# Reshaping a nanobody against an archaeal DNA lyase

The target is a DNA lyase from Archaea, or possibly one domain of it, and the binder is a 126-residue nanobody. Every structure here is computed, and so is every statement about binding: nothing has been measured.

Target sequence: MSVDSLRCSEVVDTIKRRLREFERLGKYGKTTFDFRPFLDLKIKATIETELAFCISTANSSALSGLKFQKYLEDLSLNELSVGELERLLRKARVRFASRKAEYIKVAIDKFEIVERALKLDDFGARRELLKLKGLGMKESSHFLRNIGRKNLAIVDRHVLRWLDRRGYNFRLPRDYTKAEDVLRRIAKEKSLTLSELDLMIWFEMTRKISK

Starting nanobody: EVQLVESGGGLVQPGGSLRLSCAASGRTSILDVMAWFRQAPGQEREFVAGIILDIDVILYADSVRGRFTNSRDNSKNTLYLQMNSLRAEDTAVYYCAAPLPKMFYSIKNLEDYNYWGQGTLVTVSS

Folding the sequences together gives this model.
């Protein structure tokens, strides 16, 4: 099935569904992400496995992260050893598997940092998550958006390229908040949240709606 | 094609132990996962234990965790299920299963499995 055959209304409906899935994860601690029609895939996620997913995406493809998270769906993440995590990451073809396995293990072992962050506003939560190795500005913003936060930008290579086409030449990590401020202004002009804008930019740049 | 044959079932008293074997033959190089399911009379088949073969990541159902141990012999394409501290509710026909290769699958989901053995009966009776 070709994504090029999708109607505009189907894209909008898919974005709305994804946003509701993010809200459910934040409210109930669990959700099912439905990636159709782009992938024949559903993933049951918890806050913990979503955090592991976001760490896995650093300098790696979204598809590899989804394969990794699909394995985690059936596993007890807190009971996996660093060695088991590394092997799962490598099997999913996630880059830098050894370091990411360590980062994920530490993040799960120190999960009270995440619990504390979730009691804060968007900026405070992001600041708290930066205390965890493997969670930079992009990964922290990504995780928070995926649990329903709406006022953070996920500045990855696709978003940077989209900005570059519009005359903004930002360098990361130096310019993260500058890029985010520009995206926030653009979102306001279009009457969108940053979460909505991100999914629309991703579709424009990749013809996919991921998470 | 792949053939799976279970063995090692039998009658055992509560608290006892059994070791099940599942021998895989045929085109076993395509196998990514092997798992044990069980079916008690009048019940649906349920997941017991599984292993992701190339990386030796092992899973257990909550009801058997700590009592059952999954292992394998790479040279013989054989999966073992060591069952300790057996209880009456462990009475079931035990099946070895494997899915067809695909990009995404759920290890615990019965519907993702394509190859099945004929089963071996385990009876735990006082």
């Amino acid at each position: 099935m070709s994504v090029d055959s999708l109607r505009c209304s189907e894209v909008v409906d898919t974005i709305k569904r994804r946003l509701r899935e993010f809200e459910r994860l934040g409210k109930y601690g669990k959700t099912t992400f439905d990636f159709r029609p782009f992938l024949d895939l559903k993933i049951k996620a918890t806050i913990e496995t979503e955090l592991a997913f976001c760490i896995s995406t650093a300098n790696s493809s979204a598809l590899s992260g989804l394969k990794f998270q699909k394995y985690l769906e059936d596993l007890s993440l807190n009971e996996l050893s660093v060695g088991e995590l590394e092997r799962l990451l490598r099997k999913a073809r996630v880059r830098f598997a050894s370091r990411k396995a360590e980062y994920i293990k530490v993040a799960i072992d120190k999960f009270e940092i995440v619990e504390r962050a979730l009691k804060l506003d968007d900026f405070g939560a992001r600041r708290e998550l930066l205390k965890l190795k493997g969670l930079g500005m992009k990964e922290s913003s990504h995780f928070l958006r995926n649990i329903g936060r709406k006022n953070l930008a996920i500045v990855d290579r696709h978003v940077l390229r989209w900005l570059d086409r519009r005359g903004y030449n930002f360098r990361l990590p130096r310019d993260y908040t500058k890029a985010e401020d520009v995206l926030r202004r653009i979102a306001k002009e279009k009457s969108l949240t940053l979460s909505e804008l991100d999914l629309m930019i991703w579709f424009e740049m990749t013809r996919k709606i991921s998470k | 094609e792949v053939q799976l044959v279970e063995s090692g079932g039998g009658l055992v008293q509560p608290g006892g132990s059994l070791r099940l074997s599942c021998a895989a033959s045929g085109r076993t190089s395509i196998l990514d996962v092997m798992a044990w399911f069980r079916q008690a009379p009048g019940q649906e088949r349920e997941f017991v234990a599984g292993i992701i073969l190339d990386i030796d990541v092992i899973l257990y159902a909550d009801s058997v965790r700590g009592r059952f141990t999954n292992s394998r012999d790479n040279s013989k394409n054989t999966l073992y299920l060591q069952m300790n501290s057996l209880r009456a509710e462990d009475t079931a026909v035990y099946y070895c299963a494997a899915p067809l290769p695909k990009m995404f699958y759920s290890i615990k989901n019965l519907e993702d499995y394509n190859y099945w053995g004929q089963g071996t009966l385990v009876t735990v009776s006082s």

Numbering runs sequentially along each chain and follows no antibody scheme. Substitutions are always in the binder, and each design is built on the best one so far, the current lead.

The starting design sits on a mostly helical patch of the target. Binder D32 in CDR1 and D54 in CDR2 form salt bridges with target K91. The CDR2 residues I52, I55, V57 and L59 cover the target surface from D74 and L75 across to K91, while framework R65 pairs with target E79. In CDR3, F104 nestles among target L41, L63, L66, K67 and K70, and S106, I107 and K108 hydrogen-bond to target D74.

## I52W + I55W + M103Q + F104W

In CDR2, I52 rests against target K91, and I55 lies on target R87, L88 and K91, with a backbone hydrogen bond to R87. In CDR3, M103 touches target L63 and F104 fills the neighboring leucine and lysine patch. Is this set expected to increase affinity?

No, a large decrease is expected, and the model cannot place the binder with confidence. Three tryptophans may be too much bulk, but no single substitution can be blamed.

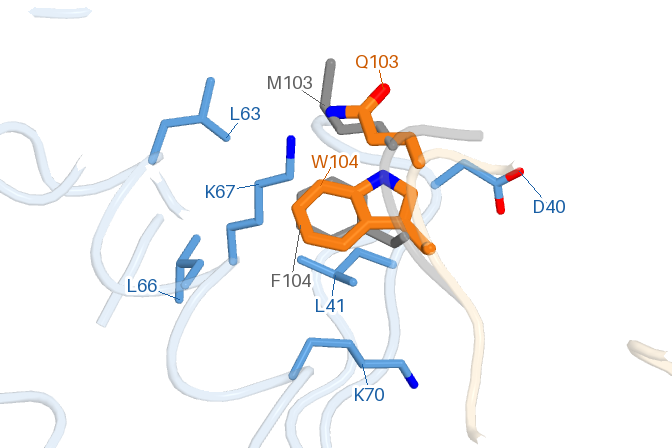
F104W and M103Q near target L41, L63, L66, K67 and K70, with old side chains gray, new ones orange and target residues blue. Throughout, dashed lines are the polar contacts of just the one model drawn; some don't hold up in repeat predictions, and the text doesn't count them.

## D32L + F104Y + Y105A + S106G

D32 in CDR1 pairs with target K91. In CDR3, F104 occupies its patch, Y105 grazes target K70, Y71 and K91, and S106 hydrogen-bonds to target D74. What is the verdict: tighter, looser or the same?

Much looser, by prediction, with no reliable pose. Leucine cannot form the salt bridge and glycine has no hydroxyl to offer, so lost polar contacts are one plausible cause.

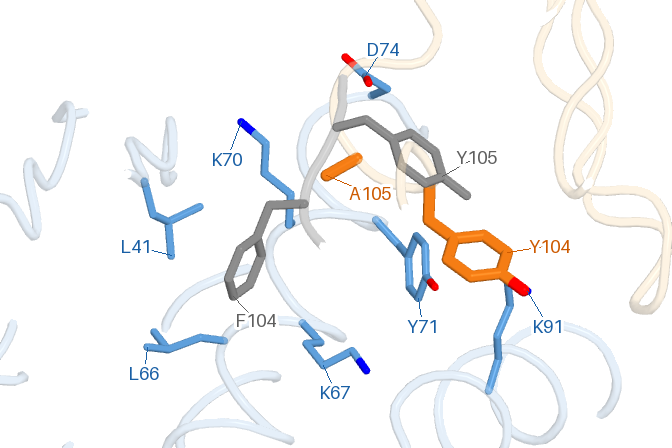
F104Y and Y105A, laid onto the earlier pose, near target L41, L66, K67, K70, Y71 and D74.

## D112E

D112 in CDR3 makes no lasting contact with the target, and glutamate keeps its charge while adding one carbon. Would this design bind better or worse than the current lead?

Better, the prediction says, and D112E is carried forward. E112 makes no steady contact either, though binder S106 switches its hydrogen bond from target D74 to K70. A subtle adjustment of the loop is possible, but the contacts do not explain the gain.

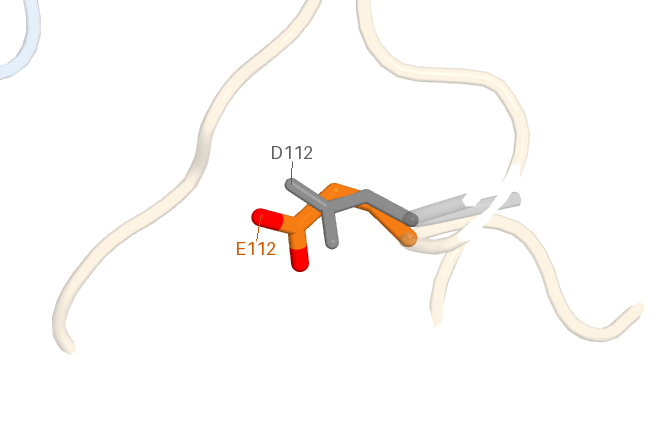
D112E, with no target residue close enough to be drawn.

## D32S + L59W + Y105F + S106N

D32 forms its salt bridge with target K91, and L59 in CDR2 leans on target D74 and L75. Y105 brushes target K70 and D74, while S106 now hydrogen-bonds to K70. Does binding get worse or better?

Most likely far worse: the prediction settles on no trustworthy pose. Losing the charge at 32 or crowding position 59 could each be responsible, and this design cannot separate them from the CDR3 changes.

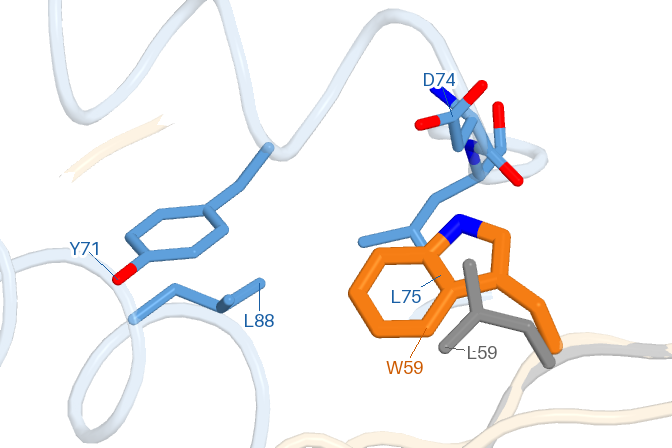
L59W, laid onto the earlier pose, near target Y71, D74, L75 and L88.

## I52S

In the current lead, I52 of CDR2 sits against target Y71 and K91. Should we expect serine to raise affinity?

No, a steep drop is expected, and the binder no longer docks convincingly. This time one substitution is enough. Lysine has a long hydrocarbon stem beneath its charge, and isoleucine probably supplies a nonpolar surface for that stem which small, polar serine cannot.

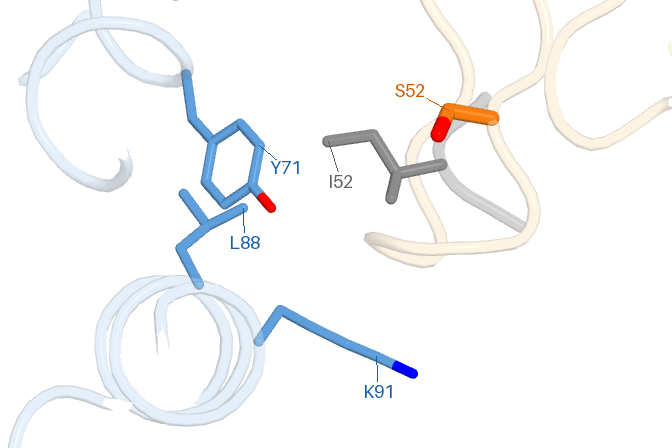
I52S beside target Y71, L88 and K91.

## F104I

F104 in CDR3 contacts target L41, L63, L66, K67 and K70. Isoleucine is also hydrophobic, but smaller and branched. Tighter, looser or the same?

The computed verdict is much looser, with no dependable pose. Being hydrophobic is apparently not enough. The broad, flat ring probably spans these leucines and lysine stems in a way isoleucine cannot.

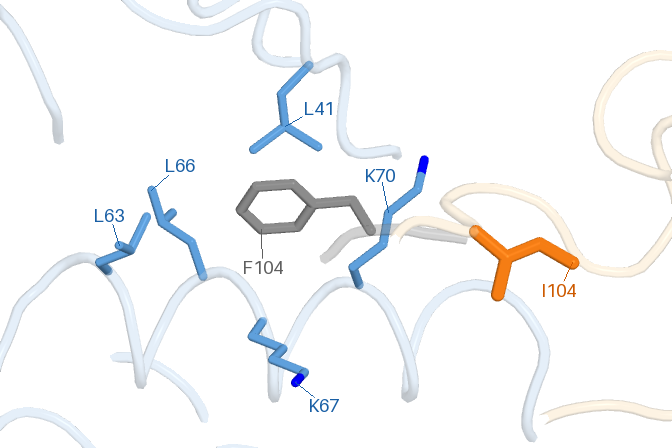
F104I, laid onto the earlier pose, among target L41, L63, L66, K67 and K70.

## V57I

V57 in CDR2 now touches target L75 and L88, and isoleucine extends it by one carbon. Would this bind better or worse than the current lead?

It is predicted to bind better, so V57I joins D112E in the lead. I57 keeps both leucine contacts and also reaches target E84. The extra carbon likely fills a little spare room while preserving valine's branched shape.

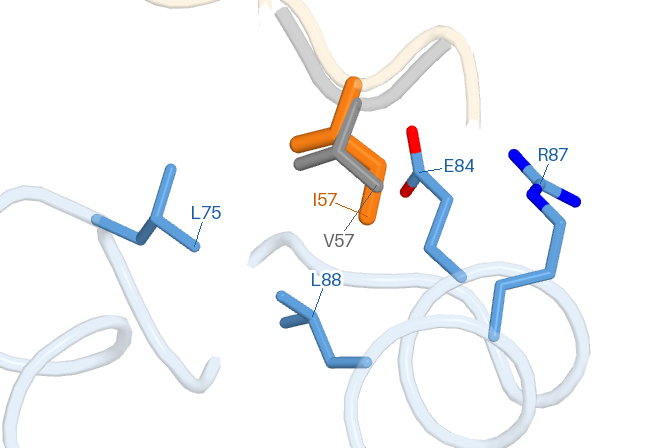
V57I beside target L75, E84, R87 and L88.

## I52T + I55F + Y105S + S106L

In CDR2, I52 touches target Y71 and K91, and I55 covers target R87, L88 and K91. In CDR3, Y105 skims target K70, Y71 and D74, and S106 hydrogen-bonds to K70. Which way does binding move?

Most likely sharply down, as the model finds no convincing arrangement. Threonine at 52 echoes the earlier serine by making that position smaller and more polar, although the other substitutions may contribute too.

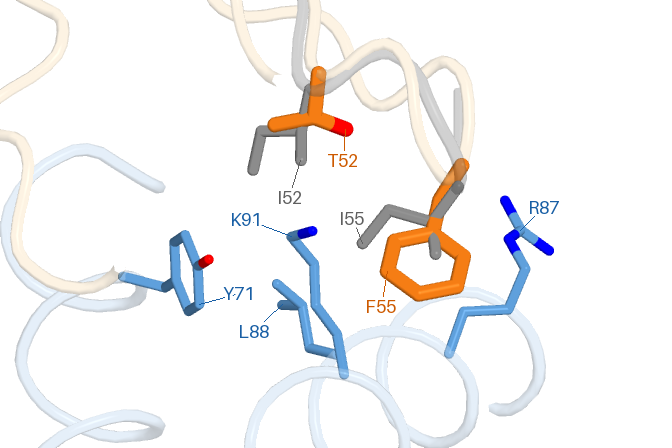
I55F and I52T, laid onto the earlier pose, near target Y71, R87, L88 and K91.

## D56G + L59T + P99L + M103L

In CDR2, D56 only grazes target R87, while L59 rests on target D74 and L75. In CDR3, P99 has no steady target contact and M103 lies against target L63. Is affinity expected to rise?

Yes, an increase is expected, and all four substitutions enter the current lead. T59 still touches target L75 and adds a hydrogen bond to the backbone of D74. G56 and L99 make no lasting contacts, and L103 just brushes target L63 and K67.

Elsewhere, binder Y105 settles onto target Y71 as I52 leaves it, and S106 returns from target K70 to D74. The new threonine hydrogen bond is an appealing explanation, but none of these substitutions is tested alone.

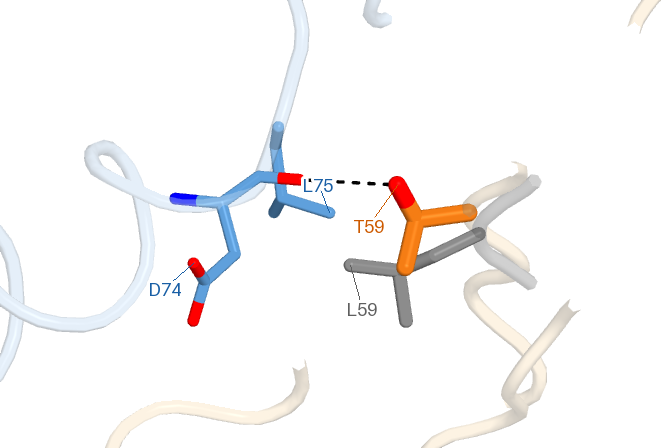
L59T beside target D74 and L75.

## I55M + I57M + Y105W + K108E

In CDR2, I55 covers target R87, L88 and K91, and I57 touches target L75, E84 and L88. In CDR3, Y105 rests on target Y71 and K108 on target D74. Is the result tighter, looser or the same?

Far looser in the prediction, which leaves the pose uncertain. Glutamate at 108 would put a negative charge beside target D74, and flexible methionines may fit less snugly than isoleucines. Either could matter, as could the larger ring at 105.

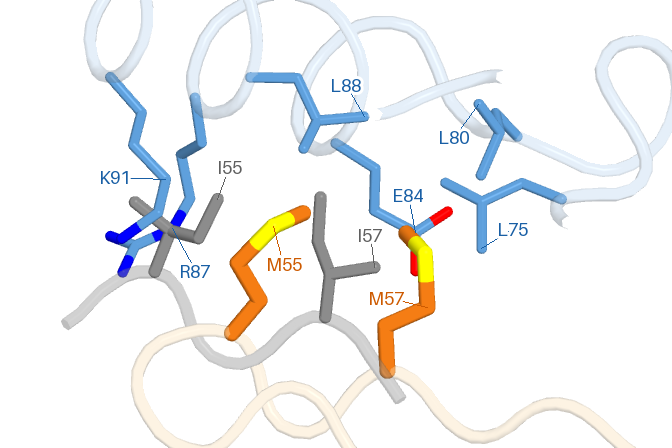
I57M and I55M near target L75, L80, E84, R87, L88 and K91.

## D32W + D54E + F104I + Y105D

D32 in CDR1 and D54 in CDR2 both form salt bridges with target K91. In CDR3, F104 sits in its patch and Y105 lies against target Y71. Would this design do better or worse than the current lead?

Much worse, as modelled, with no credible placement. F104I caused a large predicted loss by itself and may suffice here, so we learn little about the other three substitutions.

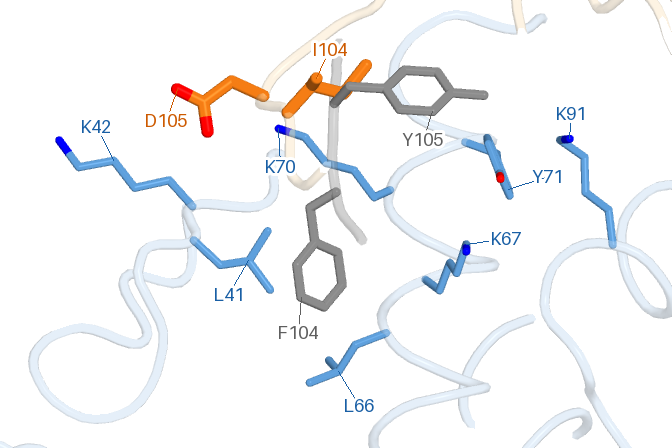
F104I and Y105D, laid onto the earlier pose, near target L41, L66, K67, K70, Y71 and K91.

## I55V

I55 in CDR2 lies on target R87, L88 and K91 and makes a backbone hydrogen bond to R87. Valine is one carbon shorter. Does binding get worse or better?

Most likely neither, by prediction, and the lead keeps I55. V55 loses target L88 but retains the hydrogen bond and the packing against R87 and K91, while binder I57 picks up target L80. The smaller branched side chain seems to preserve what matters.

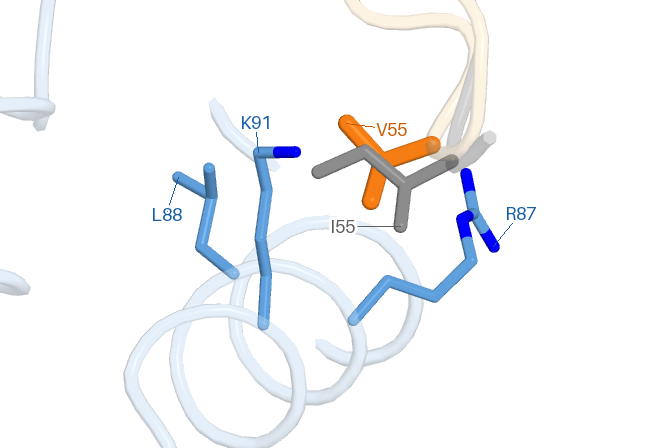
I55V beside target R87, L88 and K91.

## L103V

L103 in CDR3 makes only glancing contact with target L63 and K67. Is valine expected to increase affinity?

No, essentially no change is expected, and the lead stands. V103 just brushes target K67. Leucine probably contributes little here, leaving little to lose by shortening it.

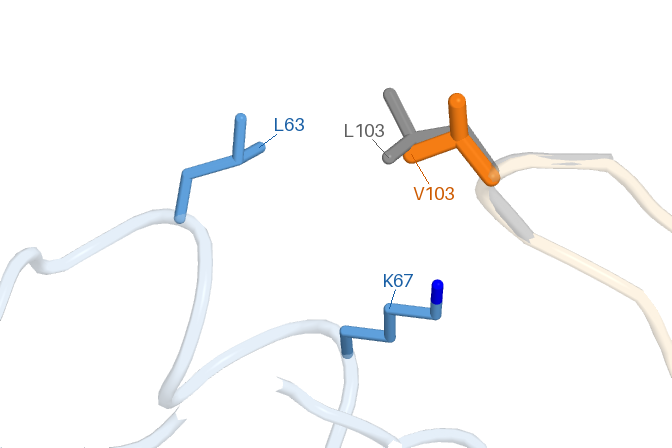
L103V near target L63 and K67.

## L103D

The same leucine, lightly touching target L63 and K67, now gives way to a negative charge. Tighter, looser or the same?

About the same, the model says, so L103 stays. D103 grazes target K67 without forming a salt bridge. Similar predictions for leucine, valine and aspartate suggest a position at the rim of the interface.

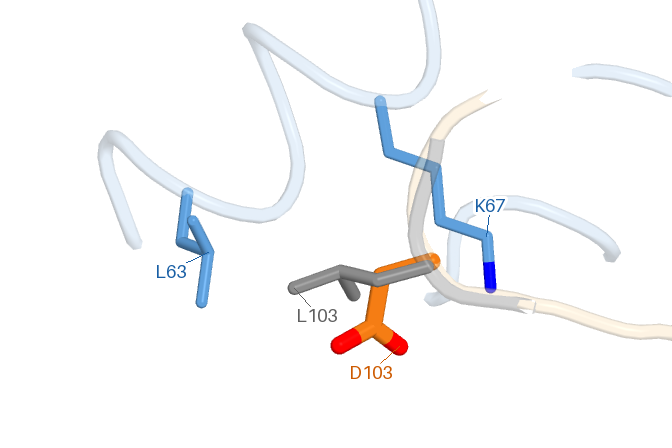
L103D near target L63 and K67.

## D54Y

D54 in CDR2 both packs against target K91 and forms a salt bridge with it. Would tyrosine bind better or worse than the current lead?

Worse, according to the prediction, so D54 is retained. Y54 makes no steady contact with the target. The likely cost is the lost charge pair, which the ring does not replace with any packing.

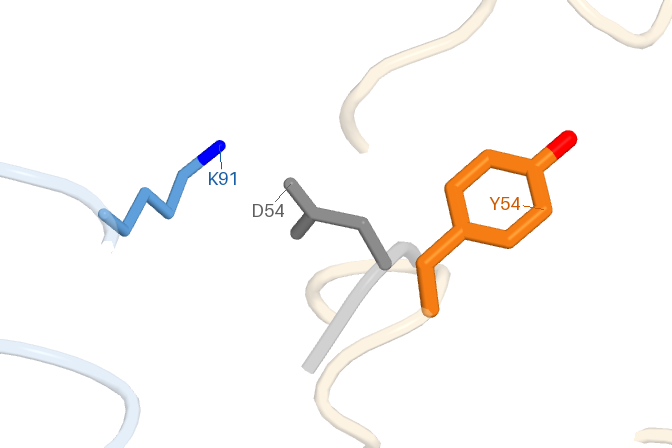
D54Y beside target K91.

## What this target wants from a binder

The best design overall carries D56G + V57I + L59T + P99L + M103L + D112E. It is predicted to bind far better than the starting nanobody, with a confidently modelled interface.

Final nanobody: EVQLVESGGGLVQPGGSLRLSCAASGRTSILDVMAWFRQAPGQEREFVAGIILDIGIITYADSVRGRFTNSRDNSKNTLYLQMNSLRAEDTAVYYCAALLPKLFYSIKNLEEYNYWGQGTLVTVSS

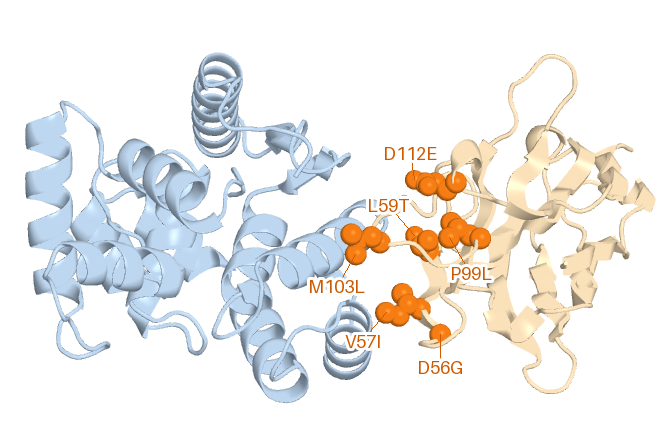
The whole final complex, with the target pale blue, the binder pale orange and side chains that differ from the start as orange spheres.

The predictions favor phenylalanine at binder position 104, set among target L41, L63, L66, K67 and K70. Around target K91, they favor a branched hydrophobic residue at 52 and acidic partners at 54 and 32, though 32 is only ever changed in combination. Position 55 accepts isoleucine or valine against target R87 and K91, while 57 prefers isoleucine to valine against target L75, E84 and L88.

Target D74 is the other polar hub, receiving hydrogen bonds from binder T59, S106 and I107, with K108 alongside and Y105 on nearby target Y71. These positions are not tested singly, so their exact needs are less certain. Position 103 looks tolerant, and glutamate is favored over aspartate at 112 for reasons the contacts do not reveal.

The predictions argue most clearly against serine at 52, isoleucine at 104 and tyrosine at 54. They also counsel caution about replacing several central contact residues at once, since every such design here loses its modelled pose.